Interviewer: What is the target, and where does the binder sit?

Designer: It is a DUF6036 domain-containing protein from Micrococcales, possibly one domain of it. The site covers an acidic helix, the loop after it, and a nearby strand with neighbouring loops. Every structure and binding outcome here comes from computation rather than measurement.

Interviewer: The target sequence is MRRDQLEHAIRAATEIIRQDAVIVIGSQAILGSYDEDDLPEEATLSDEVDICPLEDDDAESLATELDSVIGEMSMFHETHGFYIQGVGPHTAVLPSGWPDRLVPVENDNTNGRTGLCLEPHDLCAAKLIANREKDHRFVRALLDENFVQEDILRQRLAMTEGQDDQVALA

The starting minibinder, with 63 residues, is NFHFDTEAELLATVKEYKRYWFDAERNGGWDAAGEMSADEYHAIYMELLQRLRAWRAREAARQ

This is the structural model for those sequences.
């Protein structure tokens, strides 16, 4: 997925739910920090942008509205080759302090709206906690090419200590 | 199959099966009883989502 597609997703999502900003999580949040030309192929494979609405009270309803208009198998997906997965605030387990580290994406292509993208080490920590094979490949690719630092990632995992000790760096 | 009298009922069911799908994903790919897989819930969710899209398209055409 490309950075301009992330910007398009931010513009579309903010317009549909009538909010000035959204949170971007999941693998394509990495495009908030790096362009696709800089990233390893494994980090850009997904066509899914995981969007969390800012409003906590209506988050699941807003997430479902995103799915209905621009989600998987929508006309938007067919037309543009990528889609949005609406997610709630509890979908990912994240390191303490993560909101202060969000990377904003806001420009003319987002129509002045803001995508608040997960910081790369917080993103990788969430992936390791999710502990799926594809998540390990994503994290390894970023570590091997020095987009994230192992010591910082270990610190972020320690900042999610409310989770079981099952989380281990591969 | 599912039958809905209102959009609100359909929407509630879409949200319910999305939750079942995500819960199964977090439980190693299966619901708590071990009876339905995350993939099965995802397929049901996608069917319901397409029904919601069709419902809304019919409502827009009536206006």
């Amino acid at each position: 997925m490309r950075r301009d597609q992330l910007e398009h997703a931010i513009r579309a999502a903010t317009e549909i739910i009538r909010q000035d900003a959204v949170i971007v999580i999941g693998s394509q949040a990495i495009l908030g920090s790096y362009d696709e030309d800089d990233l390893p192929e494994e980090a850009t494979l997904s066509d899914e942008v995981d969007i969390c609405p800012l409003e906590d009270d209506d988050a699941e309803s807003l997430a479902t509205e995103l799915d209905s208009v621009i989600g998987e198998m929508s006309m938007f997906h067919e037309t543009h080759g990528f889609y949005i997965q609406g997610v709630g605030p509890h979908t990912a387990v994240l390191p303490s302090g993560w909101p202060d580290r969000l990377v904003p994406v806001e420009n003319d292509n987002t129509n002045g709206r803001t995508g608040l993208c997960l910081e790369p080490h917080d993103l990788c920590a969430a992936k390791l906690i999710a502990n799926r094979e594809k998540d390990h490949r994503f994290v390894r690719a970023l570590l091997d090419e020095n987009f994230v630092q192992e010591d910082i990632l270990r610190q972020r995992l320690a900042m999610t200590e409310g989770q079981d000790d099952q989380v281990a760096l591969a | 199959n599912f039958h809905f009298d209102t959009e609100a009922e359909l929407l509630a069911t879409v949200k319910e099966y999305k939750r079942y799908w995500f819960d199964a994903e977090r439980n190693g790919g299966w619901d708590a009883a071990g009876e339905m897989s995350a993939d099965e819930y995802h397929a049901i969710y996608m069917e319901l989502l397409q029904r919601l899209r069709a419902w809304r398209a019919r409502e827009a055409a009536r206006q």

What verdict would you give the binder mutation Phe22Asn?

Designer: Phe22, on the binder's first helix, rests against the target's Gln85, Val87 and Thr91. The predicted verdict is unfavourable: binding goes down. Asn22 holds no lasting contact, and a new salt bridge from binder Glu25 to target Arg132 does not compensate. A small polar group probably cannot cover Val87 as a ring does.

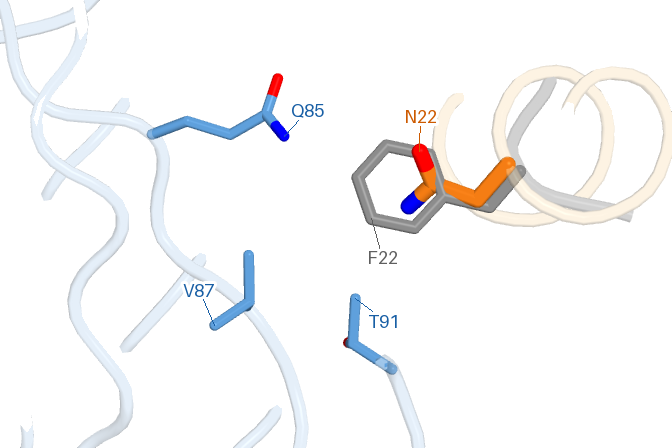
Phe22Asn beside target Gln85, Val87 and Thr91, with the old side chain gray, the new one orange and target residues blue. Throughout, dashed lines are the polar contacts of just the one model drawn; some don't hold up in repeat predictions, and the text doesn't count them.

Interviewer: What is Lys18Gln likely to do to binding?

Designer: Lys18, on the same helix, forms a salt bridge with target Asp67 and a hydrogen bond to the backbone of target Gly86. The mutation is predicted to diminish binding greatly, leaving no reliable placement for the binder. Glutamine can donate hydrogen bonds but lacks the charge, which probably matters here.

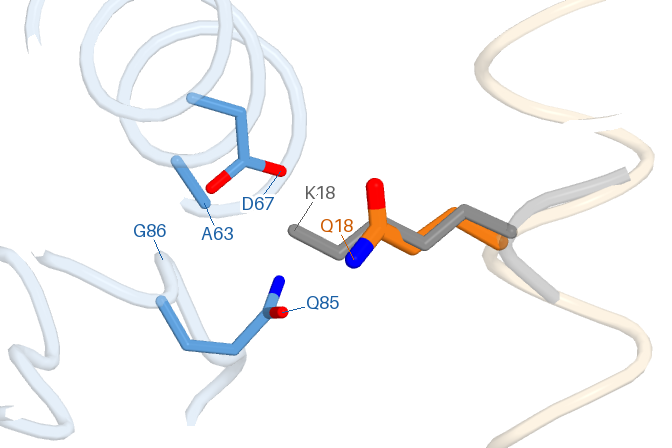
Lys18Gln, overlaid on the parent pose, near target Asp67 and Gly86.

Interviewer: How do Val14Thr and Phe22Thr together affect the bound state?

Designer: Val14, also on the first helix, grazes target Thr64, while Phe22 covers the patch around target Val87. The modelled bound state is strongly destabilised, and its geometry becomes uncertain. Losing the ring is a plausible cause, given the asparagine result, but this design cannot separate the mutations.

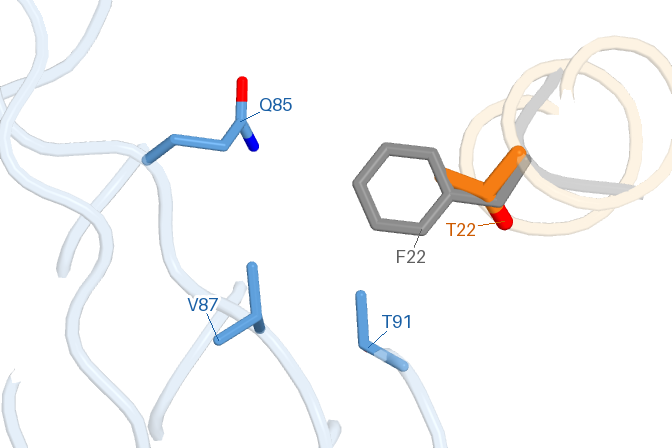
Phe22Thr, overlaid on the parent pose, near target Gln85, Val87 and Thr91.

Interviewer: My colleague thinks Tyr45Phe is predicted to bind more poorly than the parent sequence, meaning the best design so far. Is that true?

Designer: Tyr45, on the binder's second helix, hydrogen-bonds to target Asp67. Your colleague is right: predicted binding is far weaker, with no dependable pose. Only the hydroxyl is removed, so its bond to the carboxylate appears crucial.

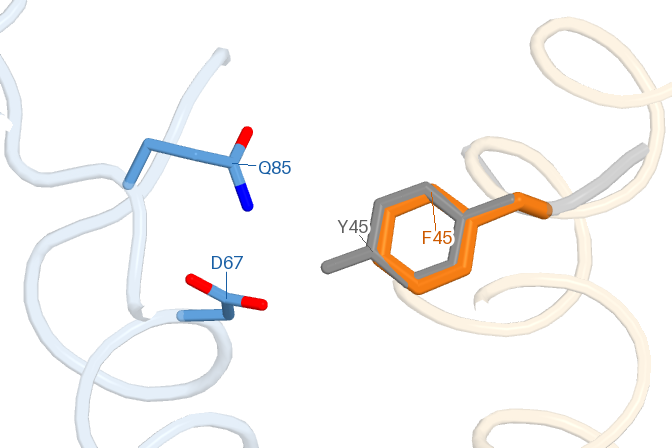
Tyr45Phe, overlaid on the parent pose, near target Asp67 and Gln85.

Interviewer: What is your verdict on Arg53Gln?

Designer: Arg53, further along the second helix, hydrogen-bonds to the target backbone at Asp67, Ser68 and Glu72, and lies against Ser68 and Ser74. The mutation is very unfavourable: predicted binding drops, and no convincing complex emerges. Arginine can donate to several carbonyls where the target helix ends, which the shorter, neutral glutamine probably cannot match.

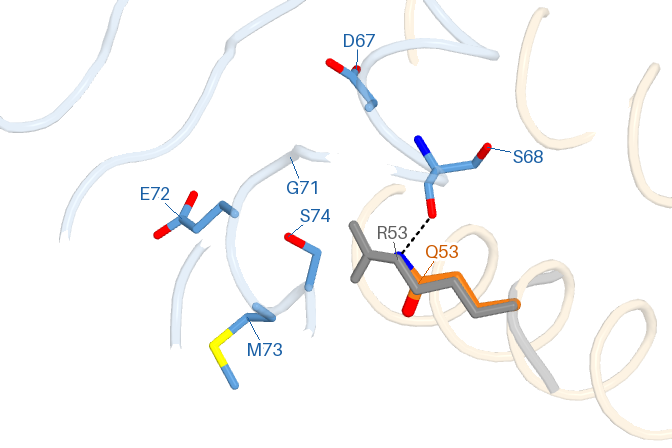
Arg53Gln with target Asp67, Ser68, Glu72 and Ser74.

Interviewer: What is His42Lys likely to do?

Designer: His42, on the second helix, hydrogen-bonds to target Glu72. The mutation is expected to diminish binding sharply, and the binder finds no settled position. Although lysine complements glutamate in charge, the compact ring may position its donor better.

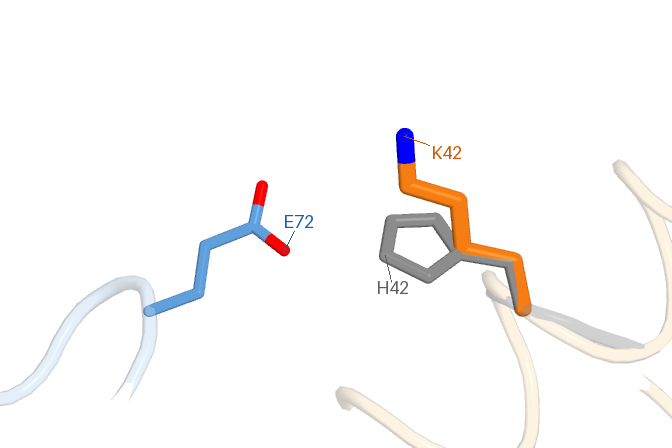
His42Lys, overlaid on the parent pose, near target Glu72.

Interviewer: How would you characterise the impact of Met46Phe on the bound state?

Designer: Met46, one turn along, nestles against Glu72 and Met73 in the target loop. The computed bound state is heavily destabilised. The binder shifts, Phe46 touches only Met73, and His42 loses its bond to Glu72. The rigid ring seems too bulky for this space.

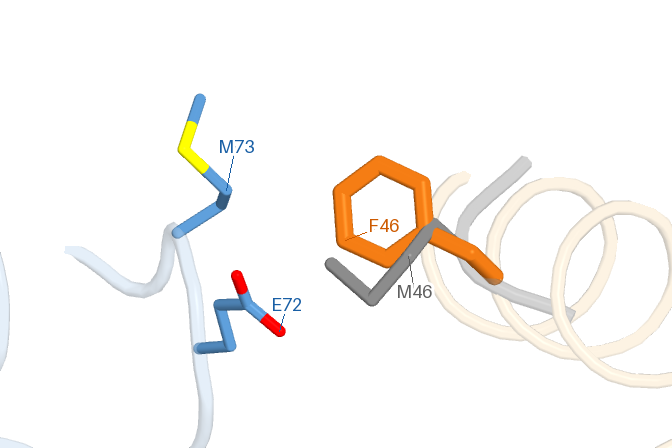
Met46Phe with target Glu72 and Met73.

Interviewer: Would my colleague be correct that Tyr45Leu is predicted to bind more poorly than the parent sequence?

Designer: This replaces the tyrosine bonded to target Asp67. Yes, predicted binding is much poorer, without a trustworthy pose. Like phenylalanine, leucine offers the carboxylate no hydrogen bond, suggesting that hydrophobic bulk is not enough.

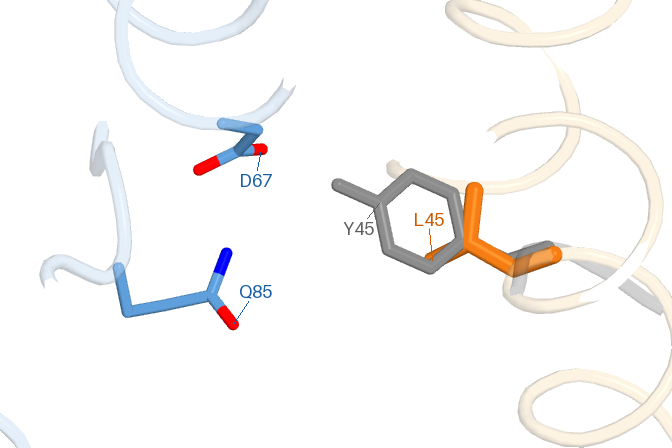
Tyr45Leu, overlaid on the parent pose, near target Asp67 and Gln85.

Interviewer: What verdict would you give Lys15Ser with Tyr45Lys?

Designer: Lys15, on the first helix, lies against target Glu60 and Thr64 and hydrogen-bonds to Ser61, while Tyr45 bonds to Asp67. The pair is highly unfavourable: modelled binding falls, and the placement is unresolved. Losing the tyrosine could explain that alone, so we learn little about serine.

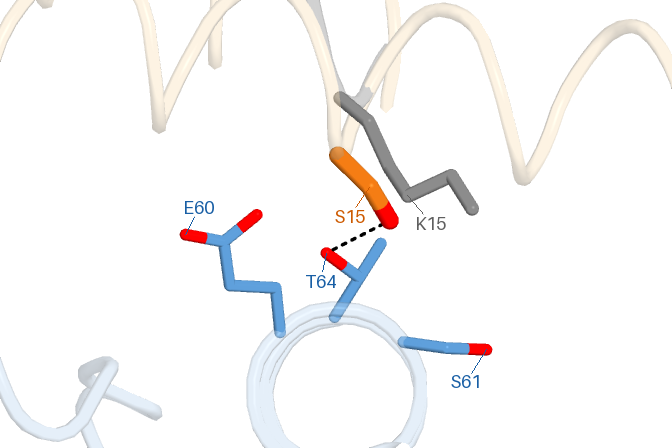
Lys15Ser with target Glu60, Ser61 and Thr64.

Interviewer: What is Arg56Glu likely to do to binding?

Designer: Arg56, late in the second helix, hydrogen-bonds to target Ser68. The mutation is predicted to diminish binding severely, with no credible docking. It removes a long, positive donor and brings negative charge to an acidic surface, where repulsion is likely.

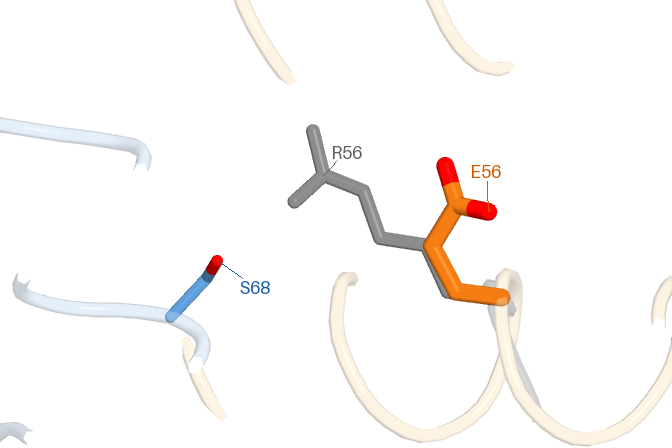
Arg56Glu, overlaid on the parent pose, near target Ser68.

Interviewer: How does the bound state respond to Lys18Thr?

Designer: Lys18 links the target's Asp67 and Gly86. The predicted bound state is greatly destabilised, with no well-defined arrangement. Threonine is short and uncharged, so it presumably cannot span the two.

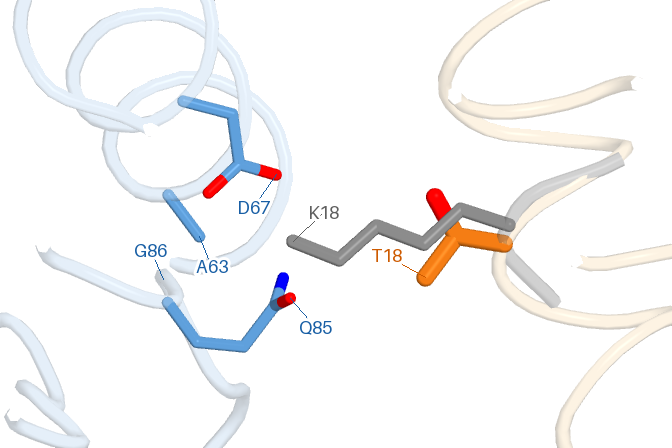
Lys18Thr, overlaid on the parent pose, near target Asp67 and Gly86.

Interviewer: Is Lys15Gln predicted to bind more poorly than the parent sequence, as my colleague thinks?

Designer: Lys15 contacts target Glu60, Ser61 and Thr64. No, the variant is predicted to bind more strongly, and this design becomes the parent sequence. Gln15 still lies against Glu60 and Thr64 but drops the Ser61 bond, while binder Arg19 gains a salt bridge with Glu60. Removing a neighbouring positive charge may free Arg19 to make that pairing.

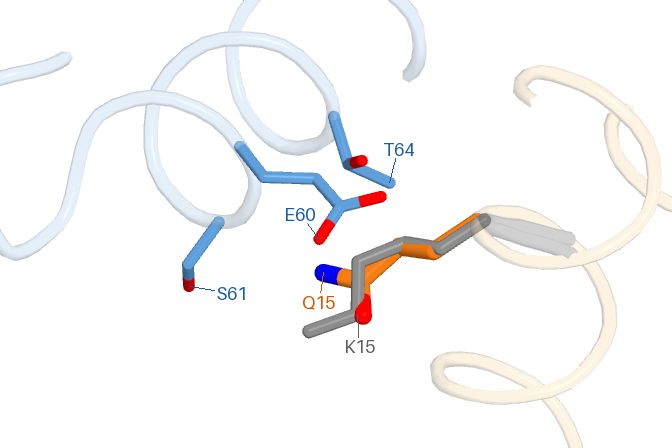
Lys15Gln with target Glu60, Ser61 and Thr64.

Interviewer: And your verdict on Met46Leu?

Designer: Met46 sits against target Glu72 and Met73. The mutation is favourable: computed binding goes up, and Leu46 joins Gln15 in the parent sequence. The contacts are the same, so they do not explain the gain. Leucine may fill the space with less flexibility than methionine and less bulk than phenylalanine.

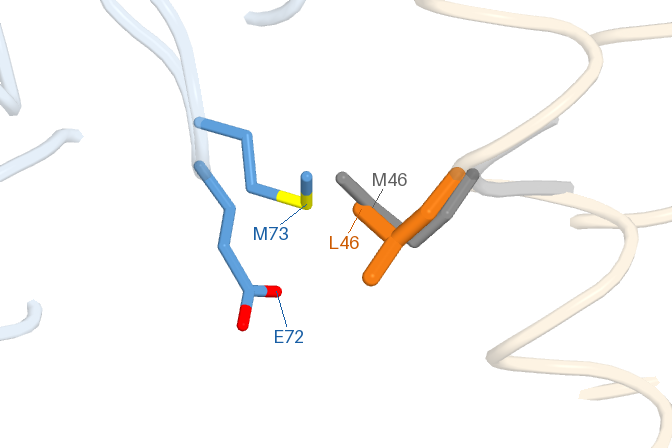
Met46Leu with target Glu72 and Met73.

Interviewer: What are Lys18Arg and Tyr41Leu likely to do together?

Designer: Lys18 holds target Asp67 and Gly86, while Tyr41, on the second helix, has no persistent target contact. The mutations are expected to enhance binding, and both are carried forward. Arg18 keeps the lysine's interactions and adds a salt bridge with Glu60, while Leu41 stays off the target. Tyr45 now also presses against Asp67, although binder Leu11 loses its contact with Thr64, Gln15 a hydrogen bond to Thr64, and Phe22 its contact with Thr91. Arginine's broad charged group plausibly helps by reaching both acids, but neither mutation is tested alone.

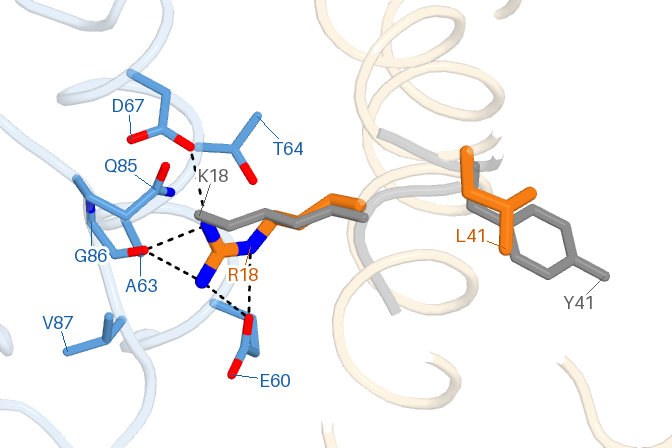
The Lys18Arg and Tyr41Leu design with target Glu60, Asp67 and Gly86.

Interviewer: How would you characterise the bound state with Phe22Tyr and Arg56Met?

Designer: In the current parent sequence, Phe22 rests on target Val87, and Arg56 has a salt bridge with target Glu65 alongside its Ser68 bond. The modelled bound state is strongly destabilised. Tyr22 reaches Gln85, Val87 and Thr91, but Met56 only brushes Ser68. Arg18 trades its Gly86 bond for contacts with Thr64 and the Glu60 backbone, and Tyr45 no longer presses against Asp67. I suspect the loss of Arg56, though the mutations are not separated.

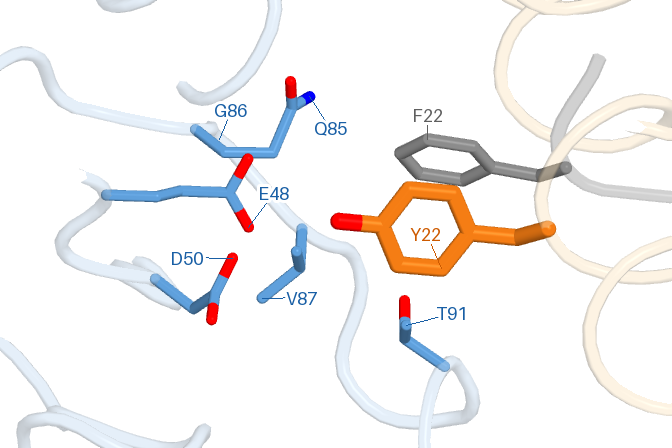
Phe22Tyr with target Gln85, Val87 and Thr91.

Interviewer: My colleague thinks Arg53Ala is predicted to bind more poorly than the parent sequence. What is your opinion?

Designer: Arg53 grips the target backbone at Asp67, Ser68 and Glu72. The prediction sides with your colleague, by a wide margin. The binder adopts a different pose, with Ala53 only skimming target Ile23, Leu54, Pro99 and Leu102. Together with the glutamine result, this suggests that the arginine anchors the binder at its site.

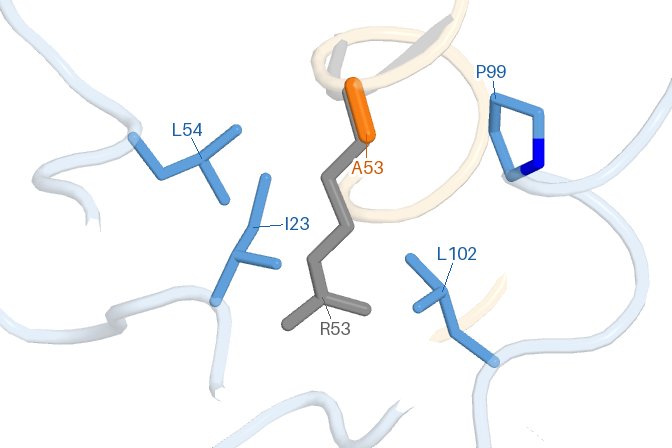
Arg53Ala, with the parent binder overlaid on the variant's pose, near target Ile23, Leu54, Pro99 and Leu102.

Interviewer: What verdict does Val14Ala get?

Designer: Val14 makes only glancing contact with target Thr64. The mutation is neutral: predicted binding is about flat, and the parent sequence keeps valine. Ala14 has no lasting target contact, so the original one probably contributes little.

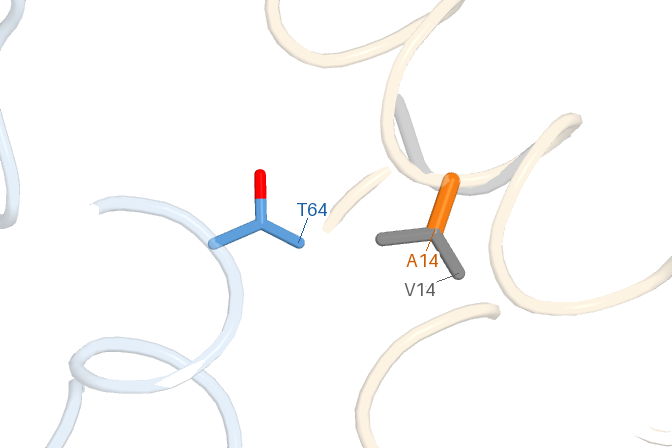
Val14Ala with target Thr64.

Interviewer: What is Arg56Tyr likely to do to binding?

Designer: Arg56 pairs with target Glu65 and Ser68. The mutation is predicted to diminish binding greatly. Tyr56 holds neither partner, which suggests that a hydroxyl on a rigid ring cannot replace a flexible, positive side chain here.

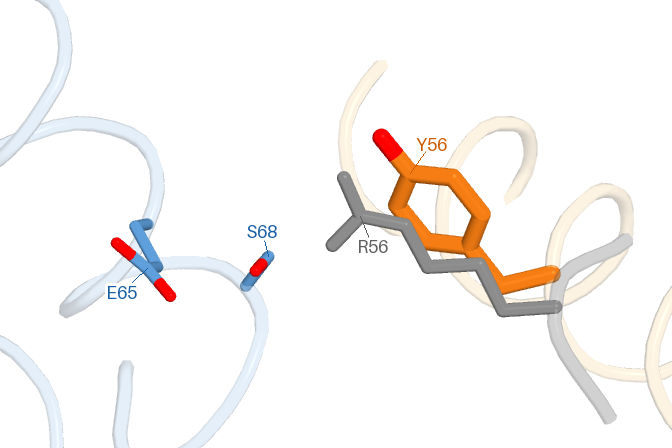
Arg56Tyr with target Glu65 and Ser68.

Interviewer: Which design is best overall?

Designer: The one carrying Lys15Gln, Lys18Arg, Tyr41Leu and Met46Leu. It is predicted to bind far better than the starting design, with a confidently modelled interface. Its sequence is NFHFDTEAELLATVQEYRRYWFDAERNGGWDAAGEMSADELHAIYLELLQRLRAWRAREAARQ

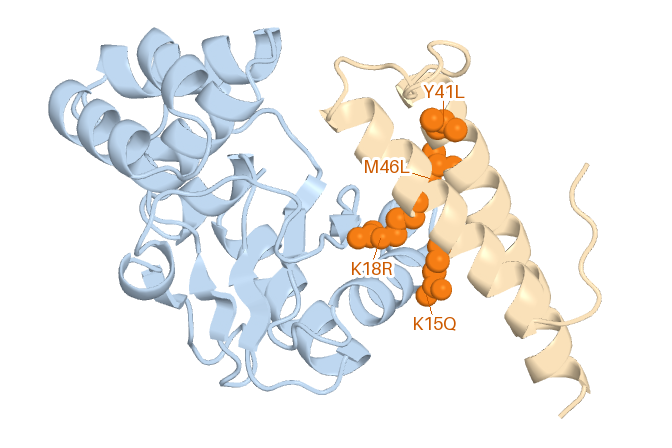
The whole final complex, with the target pale blue, the binder pale orange and the side chains that differ from the start as orange spheres.

Interviewer: What does this target want from a binder?

Designer: The predictions favour surrounding the target's Asp67 with a positive side chain at binder position 18, a tyrosine hydroxyl at 45, and arginine at 53 to bond the backbone. Arginine at 18 also reaches target Glu60. They favour arginine at 56 for target Glu65 and Ser68, histidine at 42 and leucine at 46 against the Glu72 and Met73 loop, and phenylalanine at 22 over Val87. Position 15 does better with glutamine than lysine, and 14 tolerates alanine.

They disfavour neutral residues at 18, 53 or 56, an acid at 56, losing the hydroxyl at 45, a bulky ring at 46 and small polar groups at 22. Lysine at 42 also fares badly, so even on this acidic surface, positive charge appears to help only where the side chain fits.